# Substitutions in a minibinder against a Prevotellaceae DUF4252 protein

The target, a DUF4252 domain-containing protein from unclassified Prevotellaceae: MKRLVILLAFTACQLFAMAQKELHIGPLFEGKIVPHDQMVETRVRGRSLSKYGLTYFHSLRFEPSGKEEKTLKKLLKEDMAERASQEYKCYIDDEKDLYQVFMQLPAVNGKNRMLCYKQHYDRVLVIYMEGPGASFNTLEKMSNK

The starting minibinder, 63 residues long: DKKKEIKELKKQMEAFEGNDEDFDKLEEKASKELKKIMDDDDDDDDEFIILLIILIIKRMLKF

Co-folded model of the target and the binder:
Amino acid sequence: MKRLVILLAFTACQLFAMAQKELHIGPLFEGKIVPHDQMVETRVRGRSLSKYGLTYFHSLRFEPSGKEEKTLKKLLKEDMAERASQEYKCYIDDEKDLYQVFMQLPAVNGKNRMLCYKQHYDRVLVIYMEGPGASFNTLEKMSNK
Amino acid sequence: DKKKEIKELKKQMEAFEGNDEDFDKLEEKASKELKKIMDDDDDDDDEFIILLIILIIKRMLKF
């Protein structure tokens, strides 16, 4: 799907990616996949974040059911496939039961966006960030504080 | 009393070294206090907000 679809549908894929500003996994943040009352949610907007170049931070932590997990992985893979020309990193460590994806998303209205997904055993953490500095480098800098 | 609890949470987040279960407990407590702080709209709470976000980001990047 990735390489063949990109080559055969280059114009369509590029137009679709430029016209689509929402994520397939986006409904997760609206409580449409996992109910909000089953998630620990941290949502921050405002000047507190400005020294890291962020204007918005939204995290969700939860333990999905098997069905919810399959849905999330499918949606995440669809987001990755639609952004095959975009920067993303995927780490899988079967020995630690670890699955991580970091996606640098196309900017919207001049604001960078980043989606991070981590599953470690039955625990999932998802982070969505917006801002001029929403990038993997910012994550690394903040993690060293 | 609540100022004392926020101060204690800040210390715990600054010095956090623990497993997943310890993280969960701290994150949940801090997230609950964040909701109260956001209702207050007080700039003095910026340090608490930043510490919580850093705690969560560290968890994203580490095992």

The site spans the target's strands and neighbouring helices. It combines hydrophobic residues, including Val44, Leu49, Phe57, Phe102, Ile127 and Leu139, with the basic Arg61, Lys118 and Arg123. The binder meets it through helices 2 and 3 and a short tail. All structures and outcomes here are computed, not measured.

## Trial 1: Asp24→Asn, Asp46→Arg, Ile53→Ala, Arg59→Gly

Problem: With the starting design as the baseline, what do these substitutions in helices 2 and 3 do?

Solution: Predicted binding is much weaker, and the binder cannot be placed reliably. In the baseline, Asp24 pairs with target Arg61 and Arg123, while Ile53 rests against target Val44, Leu49 and Phe57. Losing that charge and bulk may matter, and glycine may loosen the helix, but the effects cannot be separated.

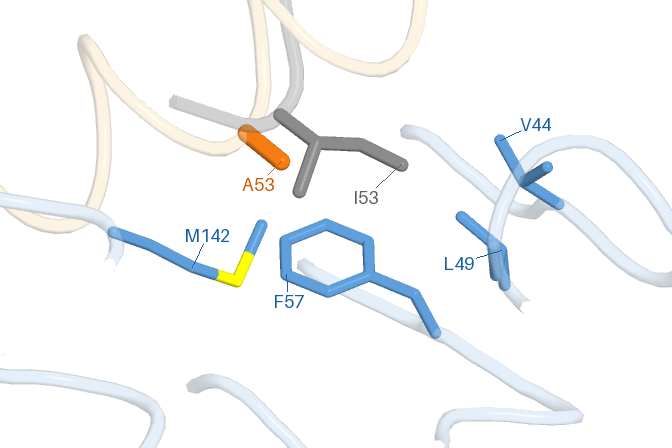
Ile53→Ala overlaid on the baseline pose, with the old side chain gray, the new one orange, and target Val44, Leu49, Phe57 and Met142 blue. Dashes in these pictures mark polar contacts in a single prediction; some don't hold up in repeat predictions, and the text doesn't count them.

## Trial 2: Ser31→Tyr, Met38→Leu, Ile56→Met, Ile57→Val

Problem: How does the binder fare with these uncharged replacements?

Solution: It is expected to be a much weaker binder. Met56 keeps target Thr42 and Phe57 but loses Ser59, Leu125 and Ile127. Val57 no longer reaches target Phe57, and Tyr31 gives up serine's hydrogen bond to the target's Glu41 backbone. Thinner packing on the strands is a plausible cause.

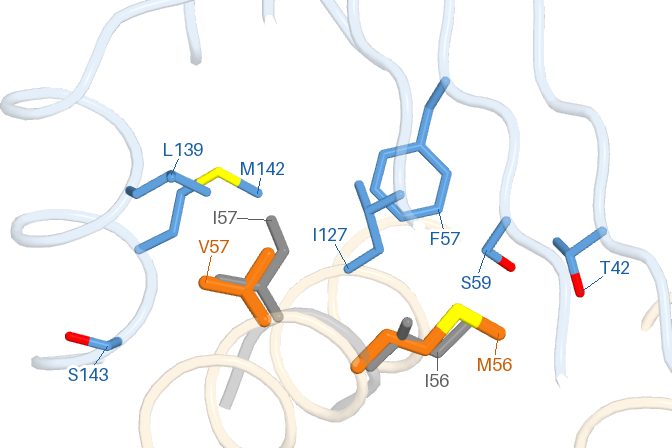
Ile56→Met and Ile57→Val with target Thr42, Phe57, Ile127 and Leu139.

## Trial 3: Glu28→Tyr, Ser31→Lys, Met38→Val, Asp43→Gln

Problem: What happens when helix 2 and the following loop become less acidic?

Solution: The set is predicted to weaken binding. Lys31 adds a hydrogen bond to target Thr42, but Tyr28 loses target Val40, and the binder's Glu27 stops packing against target Val40 and Arg61. Val38 and Gln43 make no lasting contact. The losses along helix 2 seem to outweigh the new bond.

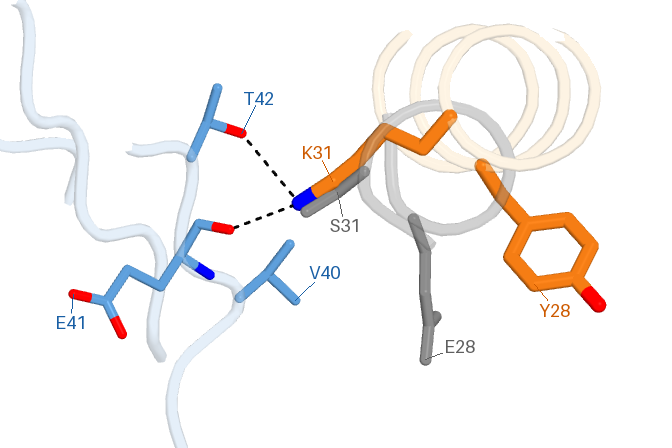
Ser31→Lys and Glu28→Tyr with target Val40, Glu41 and Thr42.

## Trial 4: Ile53→Val

Problem: Does removing one carbon from this helix 3 side chain matter?

Solution: Here it is predicted to be severely damaging, and no dependable bound arrangement emerges. Valine may cover target Val44, Leu49 and Phe57 too thinly to anchor this baseline, though there are no new contacts to confirm that.

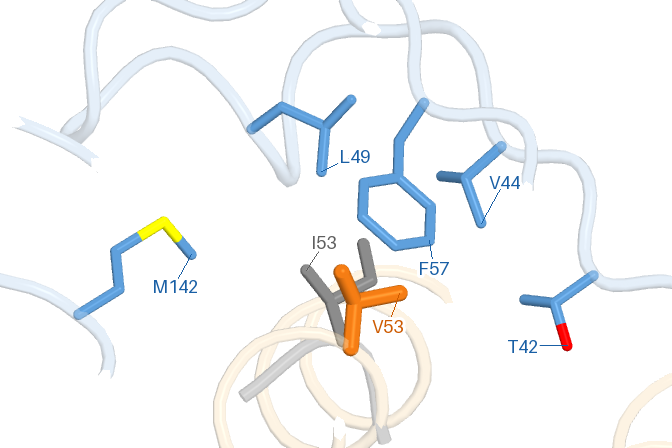
Ile53→Val overlaid on the baseline pose, with target Val44, Leu49 and Phe57.

## Trial 5: Glu27→Tyr

Problem: What follows from exchanging an acid in helix 2 for an aromatic ring?

Solution: The variant is predicted to bind more tightly and becomes the baseline. Glutamate's salt bridge to target Arg61 goes, but tyrosine still lies against target Val40 and Arg61 and adds Thr42. It also hydrogen-bonds to target Ser59 and Thr42, including the latter's backbone. A broad ring with a polar tip appears to suit this partly polar strand surface.

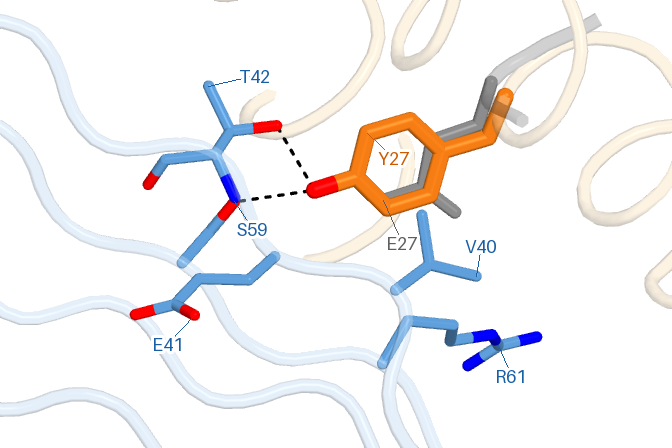
Glu27→Tyr with target Val40, Thr42, Ser59 and Arg61.

## Trial 6: Glu28→Asp

Problem: What is the effect of shortening the neighbouring acid?

Solution: Predicted binding is weaker. Either acid only grazes target Val40, so local contacts do not explain it. Elsewhere, the binder's Asp20 and Phe23 lose their interactions with target Arg61, perhaps because aspartate, a poorer helix former, unsettles helix 2 in this baseline.

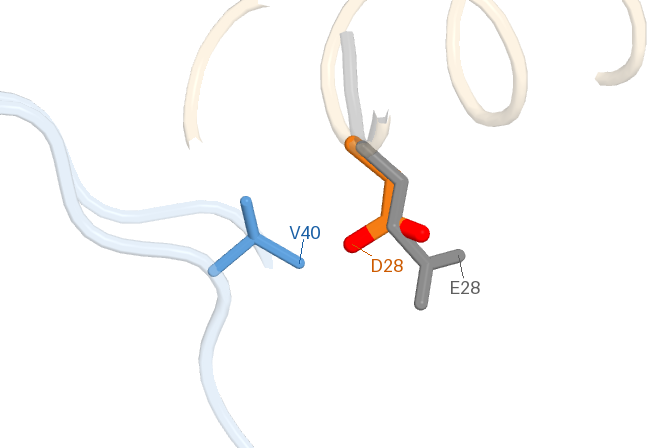
Glu28→Asp with target Val40.

## Trial 7: Lys7→Glu, Tyr27→Glu, Leu51→Phe, Ile57→Val

Problem: How do these substitutions across all three helices play out?

Solution: The design is predicted to bind far more weakly. Glu27 regains the salt bridge to target Arg61 but forfeits tyrosine's packing and hydrogen bonds. Val57 loses target Ser143, while positions 7 and 51 stay off the interface. Given trial 5, removing tyrosine probably accounts for part of the drop.

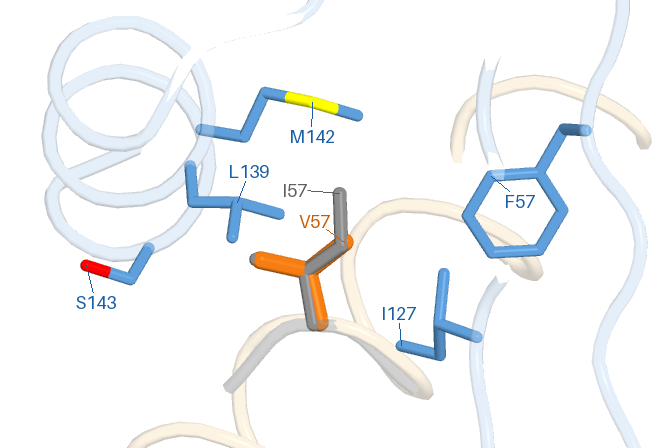
Ile57→Val with target Phe57, Leu139, Met142 and Ser143.

## Trial 8: Ser31→Ala

Problem: What does removing this hydroxyl from helix 2 do?

Solution: It is predicted to be tolerated, and the baseline keeps serine. Alanine loses the hydrogen bond to the target's Glu41 backbone and merely brushes that strand, suggesting that the bond contributes little.

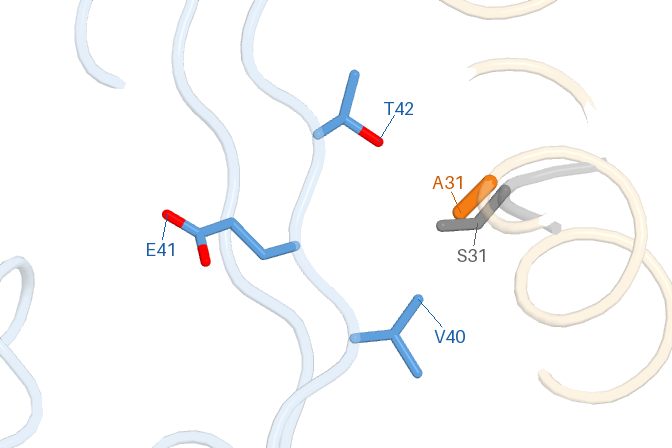
Ser31→Ala with target Val40, Glu41 and Thr42.

## Trial 9: Ile57→Val, Arg59→Gln, Leu61→Met, Phe63→Asn

Problem: What comes of altering the end of helix 3 and the tail?

Solution: The combination is predicted to strengthen binding, and all four substitutions enter the baseline. Met61 retains target Phe102, Phe136 and Leu139 and extends to Glu140 and Ser143. Gln59 keeps a backbone hydrogen bond to target Lys118 while removing a positive charge near that lysine and target Arg61. Asn63 bonds through its backbone to target Lys96, and Val57 loses target Ser143. Reduced repulsion and methionine's flexible reach may both help, but neither is tested alone.

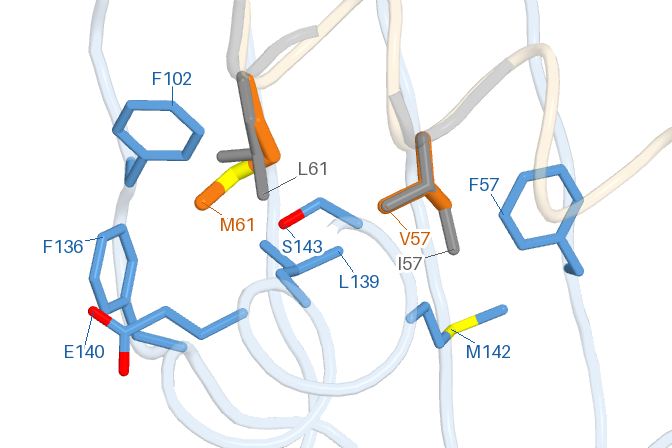
Leu61→Met and Ile57→Val with target Phe57, Phe102, Leu139 and Glu140.

## Trial 10: Asp20→Glu, Glu21→Tyr, Phe23→Met, Asp46→Glu

Problem: How does the design respond to these changes early in helices 2 and 3?

Solution: It is expected to be a weaker binder. Glu20 gains a salt bridge to target Lys118 but leaves target Arg123, and Met23 lacks phenylalanine's contact with target Arg61. Tyr21 has no stable partner, while Glu46 stays on target Ser48. A looser hold on the two arginines may be responsible.

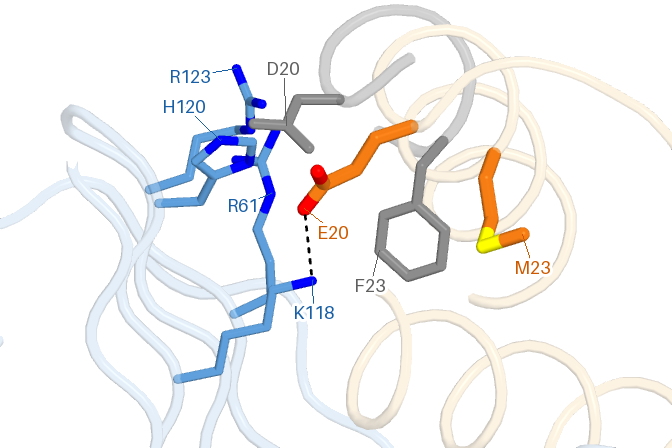
Asp20→Glu and Phe23→Met with target Arg61, Lys118, His120 and Arg123.

## Trial 11: Ser31→Ala

Problem: How does this helix 2 alanine fare in the present baseline?

Solution: Predicted binding is essentially unchanged, and serine stays. Both residues only skim target Val40 and Glu41, so there seems little to lose.

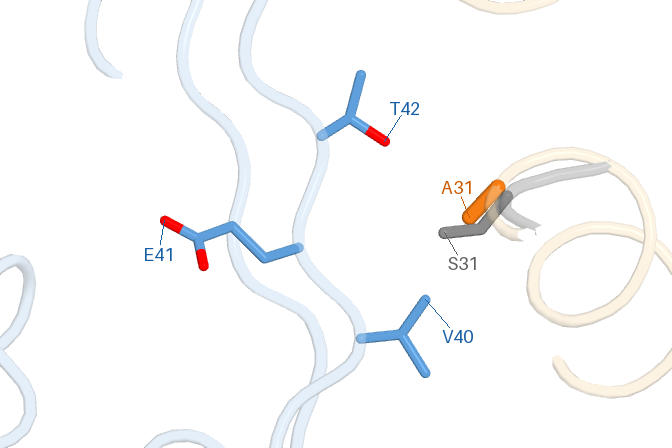
Ser31→Ala beside target Val40, Glu41 and Thr42.

## Trial 12: Leu52→Met

Problem: What does a longer, unbranched side chain do here in helix 3?

Solution: The variant is predicted to bind about as well, and is not carried forward. Methionine settles against target Thr42, which leucine hardly reaches, but the binder's Tyr27 loses its hydrogen bond to that residue's backbone. The two changes may cancel.

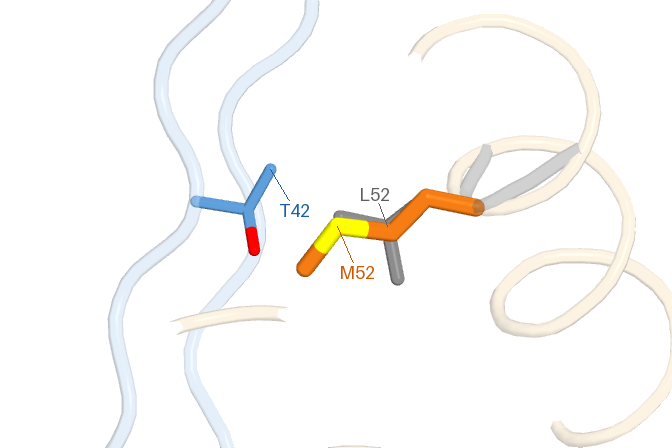
Leu52→Met with target Thr42.

## Trial 13: Ile53→Val

Problem: What does this helix 3 valine do in the present baseline?

Solution: It is predicted to be tolerated, though isoleucine stays. Valine loses target Val44 but holds Leu49, Phe57 and Met142. The contrast with trial 4 suggests that the substitutions adopted since then make the interface less dependent on this side chain.

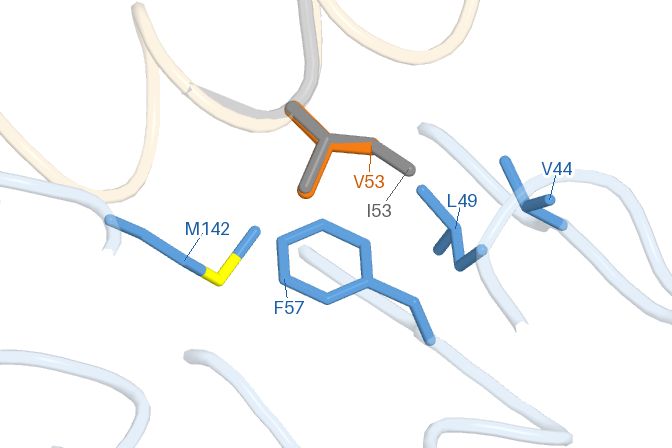
Ile53→Val with target Val44, Leu49, Phe57 and Met142.

## Trial 14: Leu52→Lys, Ile53→Val, Ile56→Arg, Asn63→Val

Problem: What happens when two positive charges enter helix 3 along with these valine substitutions?

Solution: The set is predicted to be damaging. Arg56 loses target Thr42, Phe57, Ser59 and Ile127 and brings its charge close to target Arg61. Lys52 scarcely meets target Thr42, Val53 loses target Val44 and Met142, and Val63 trades the bond to target Lys96 for contact with Leu98. Lost packing and repulsion at position 56 are likely contributors, though not isolated.

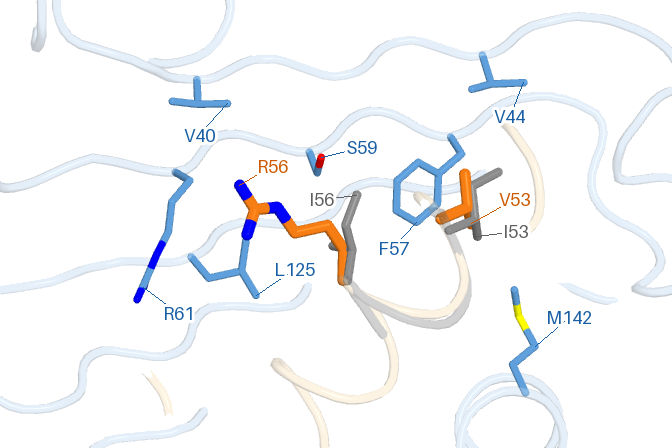
Ile56→Arg and Ile53→Val with target Val44, Phe57, Arg61 and Leu125.

## Trial 15: Glu28→Asp

Problem: How does the present baseline take the shorter acid in helix 2?

Solution: Predicted binding stays about level, and glutamate is retained. Contact with target Val40 remains marginal. The binder's Phe23 again loses target Arg61, and its Tyr27 loses the bond to the target's Thr42 backbone, so the contacts do not clearly explain the milder outcome than in trial 6.

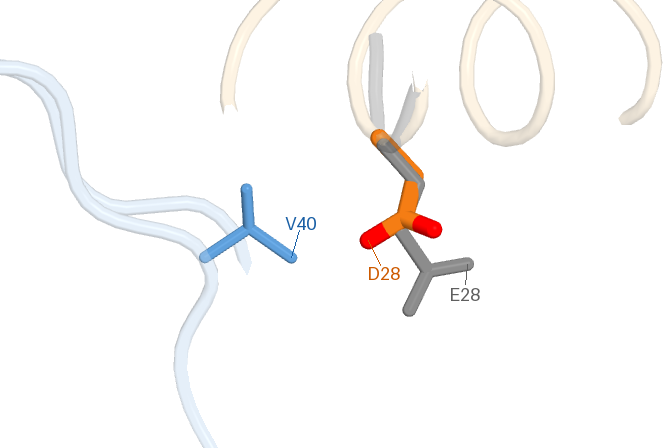
Glu28→Asp beside target Val40.

## Trial 16: Ile50→Glu

Problem: What results from placing an acid at this hydrophobic helix 3 position?

Solution: The substitution is predicted to be neutral and is not adopted. Glutamate stays against target Tyr52, hydrogen-bonds to it and forms a salt bridge with target Lys51. The cost of stripping water from the charges may offset these gains.

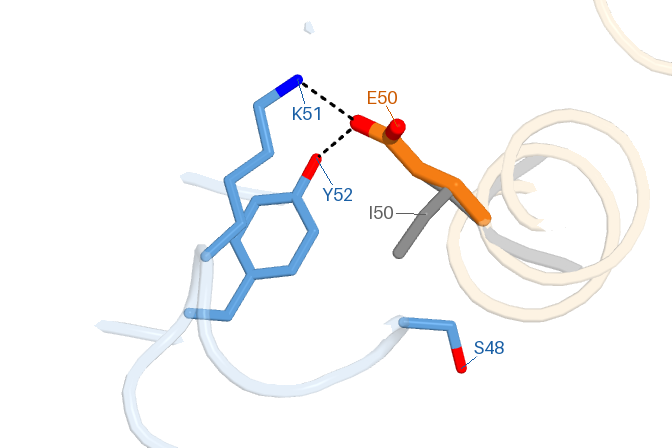
Ile50→Glu with target Ser48, Lys51 and Tyr52.

## The resulting design

The best design overall carries Glu27→Tyr, Ile57→Val, Arg59→Gln, Leu61→Met and Phe63→Asn. It is predicted to bind more tightly than the start, with a confidently modelled interface.

Its sequence: DKKKEIKELKKQMEAFEGNDEDFDKLYEKASKELKKIMDDDDDDDDEFIILLIILIVKQMMKN

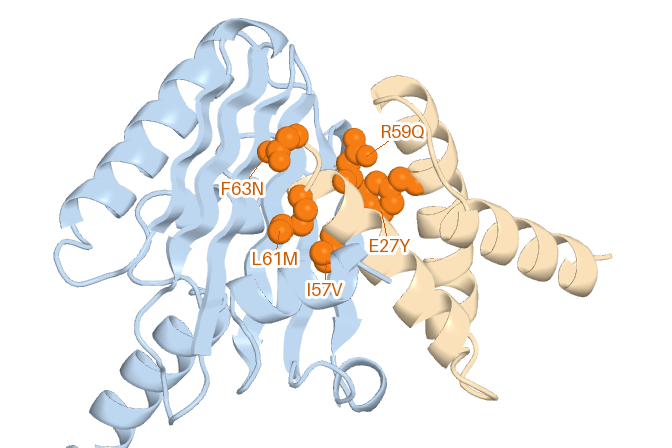
The whole final complex, with the target pale blue, the binder pale orange and the substituted side chains as orange spheres.

## What this target wants from a binder

The predictions favor a hydrophobic face on binder helix 3. Ile53, Ile56 and Val57 gather around target Phe57, Met60 (never varied) lies across target Phe102, Leu125 and Ile127, and Met61 reaches the target helix around Leu139. Neutral glutamine at binder position 59 and asparagine at 63 are favored as part of a group.

On helix 2, the clearest predicted preference is tyrosine at 27, which combines packing with hydrogen bonds to target Thr42 and Ser59. The binder's Asp20, Phe23 and Asp24 offer acids and an aromatic ring to target Arg61 and Arg123. Alanine at 31, glutamate at 50 and methionine at 52 are each predicted to be tolerated.

The predictions disfavor combinations that replace binder Ile56 with methionine or arginine, remove Tyr27, or disturb the residues facing the target's arginines. Shortening binder Ile53 or Glu28 is risky, since the predicted cost depends on the rest of the design.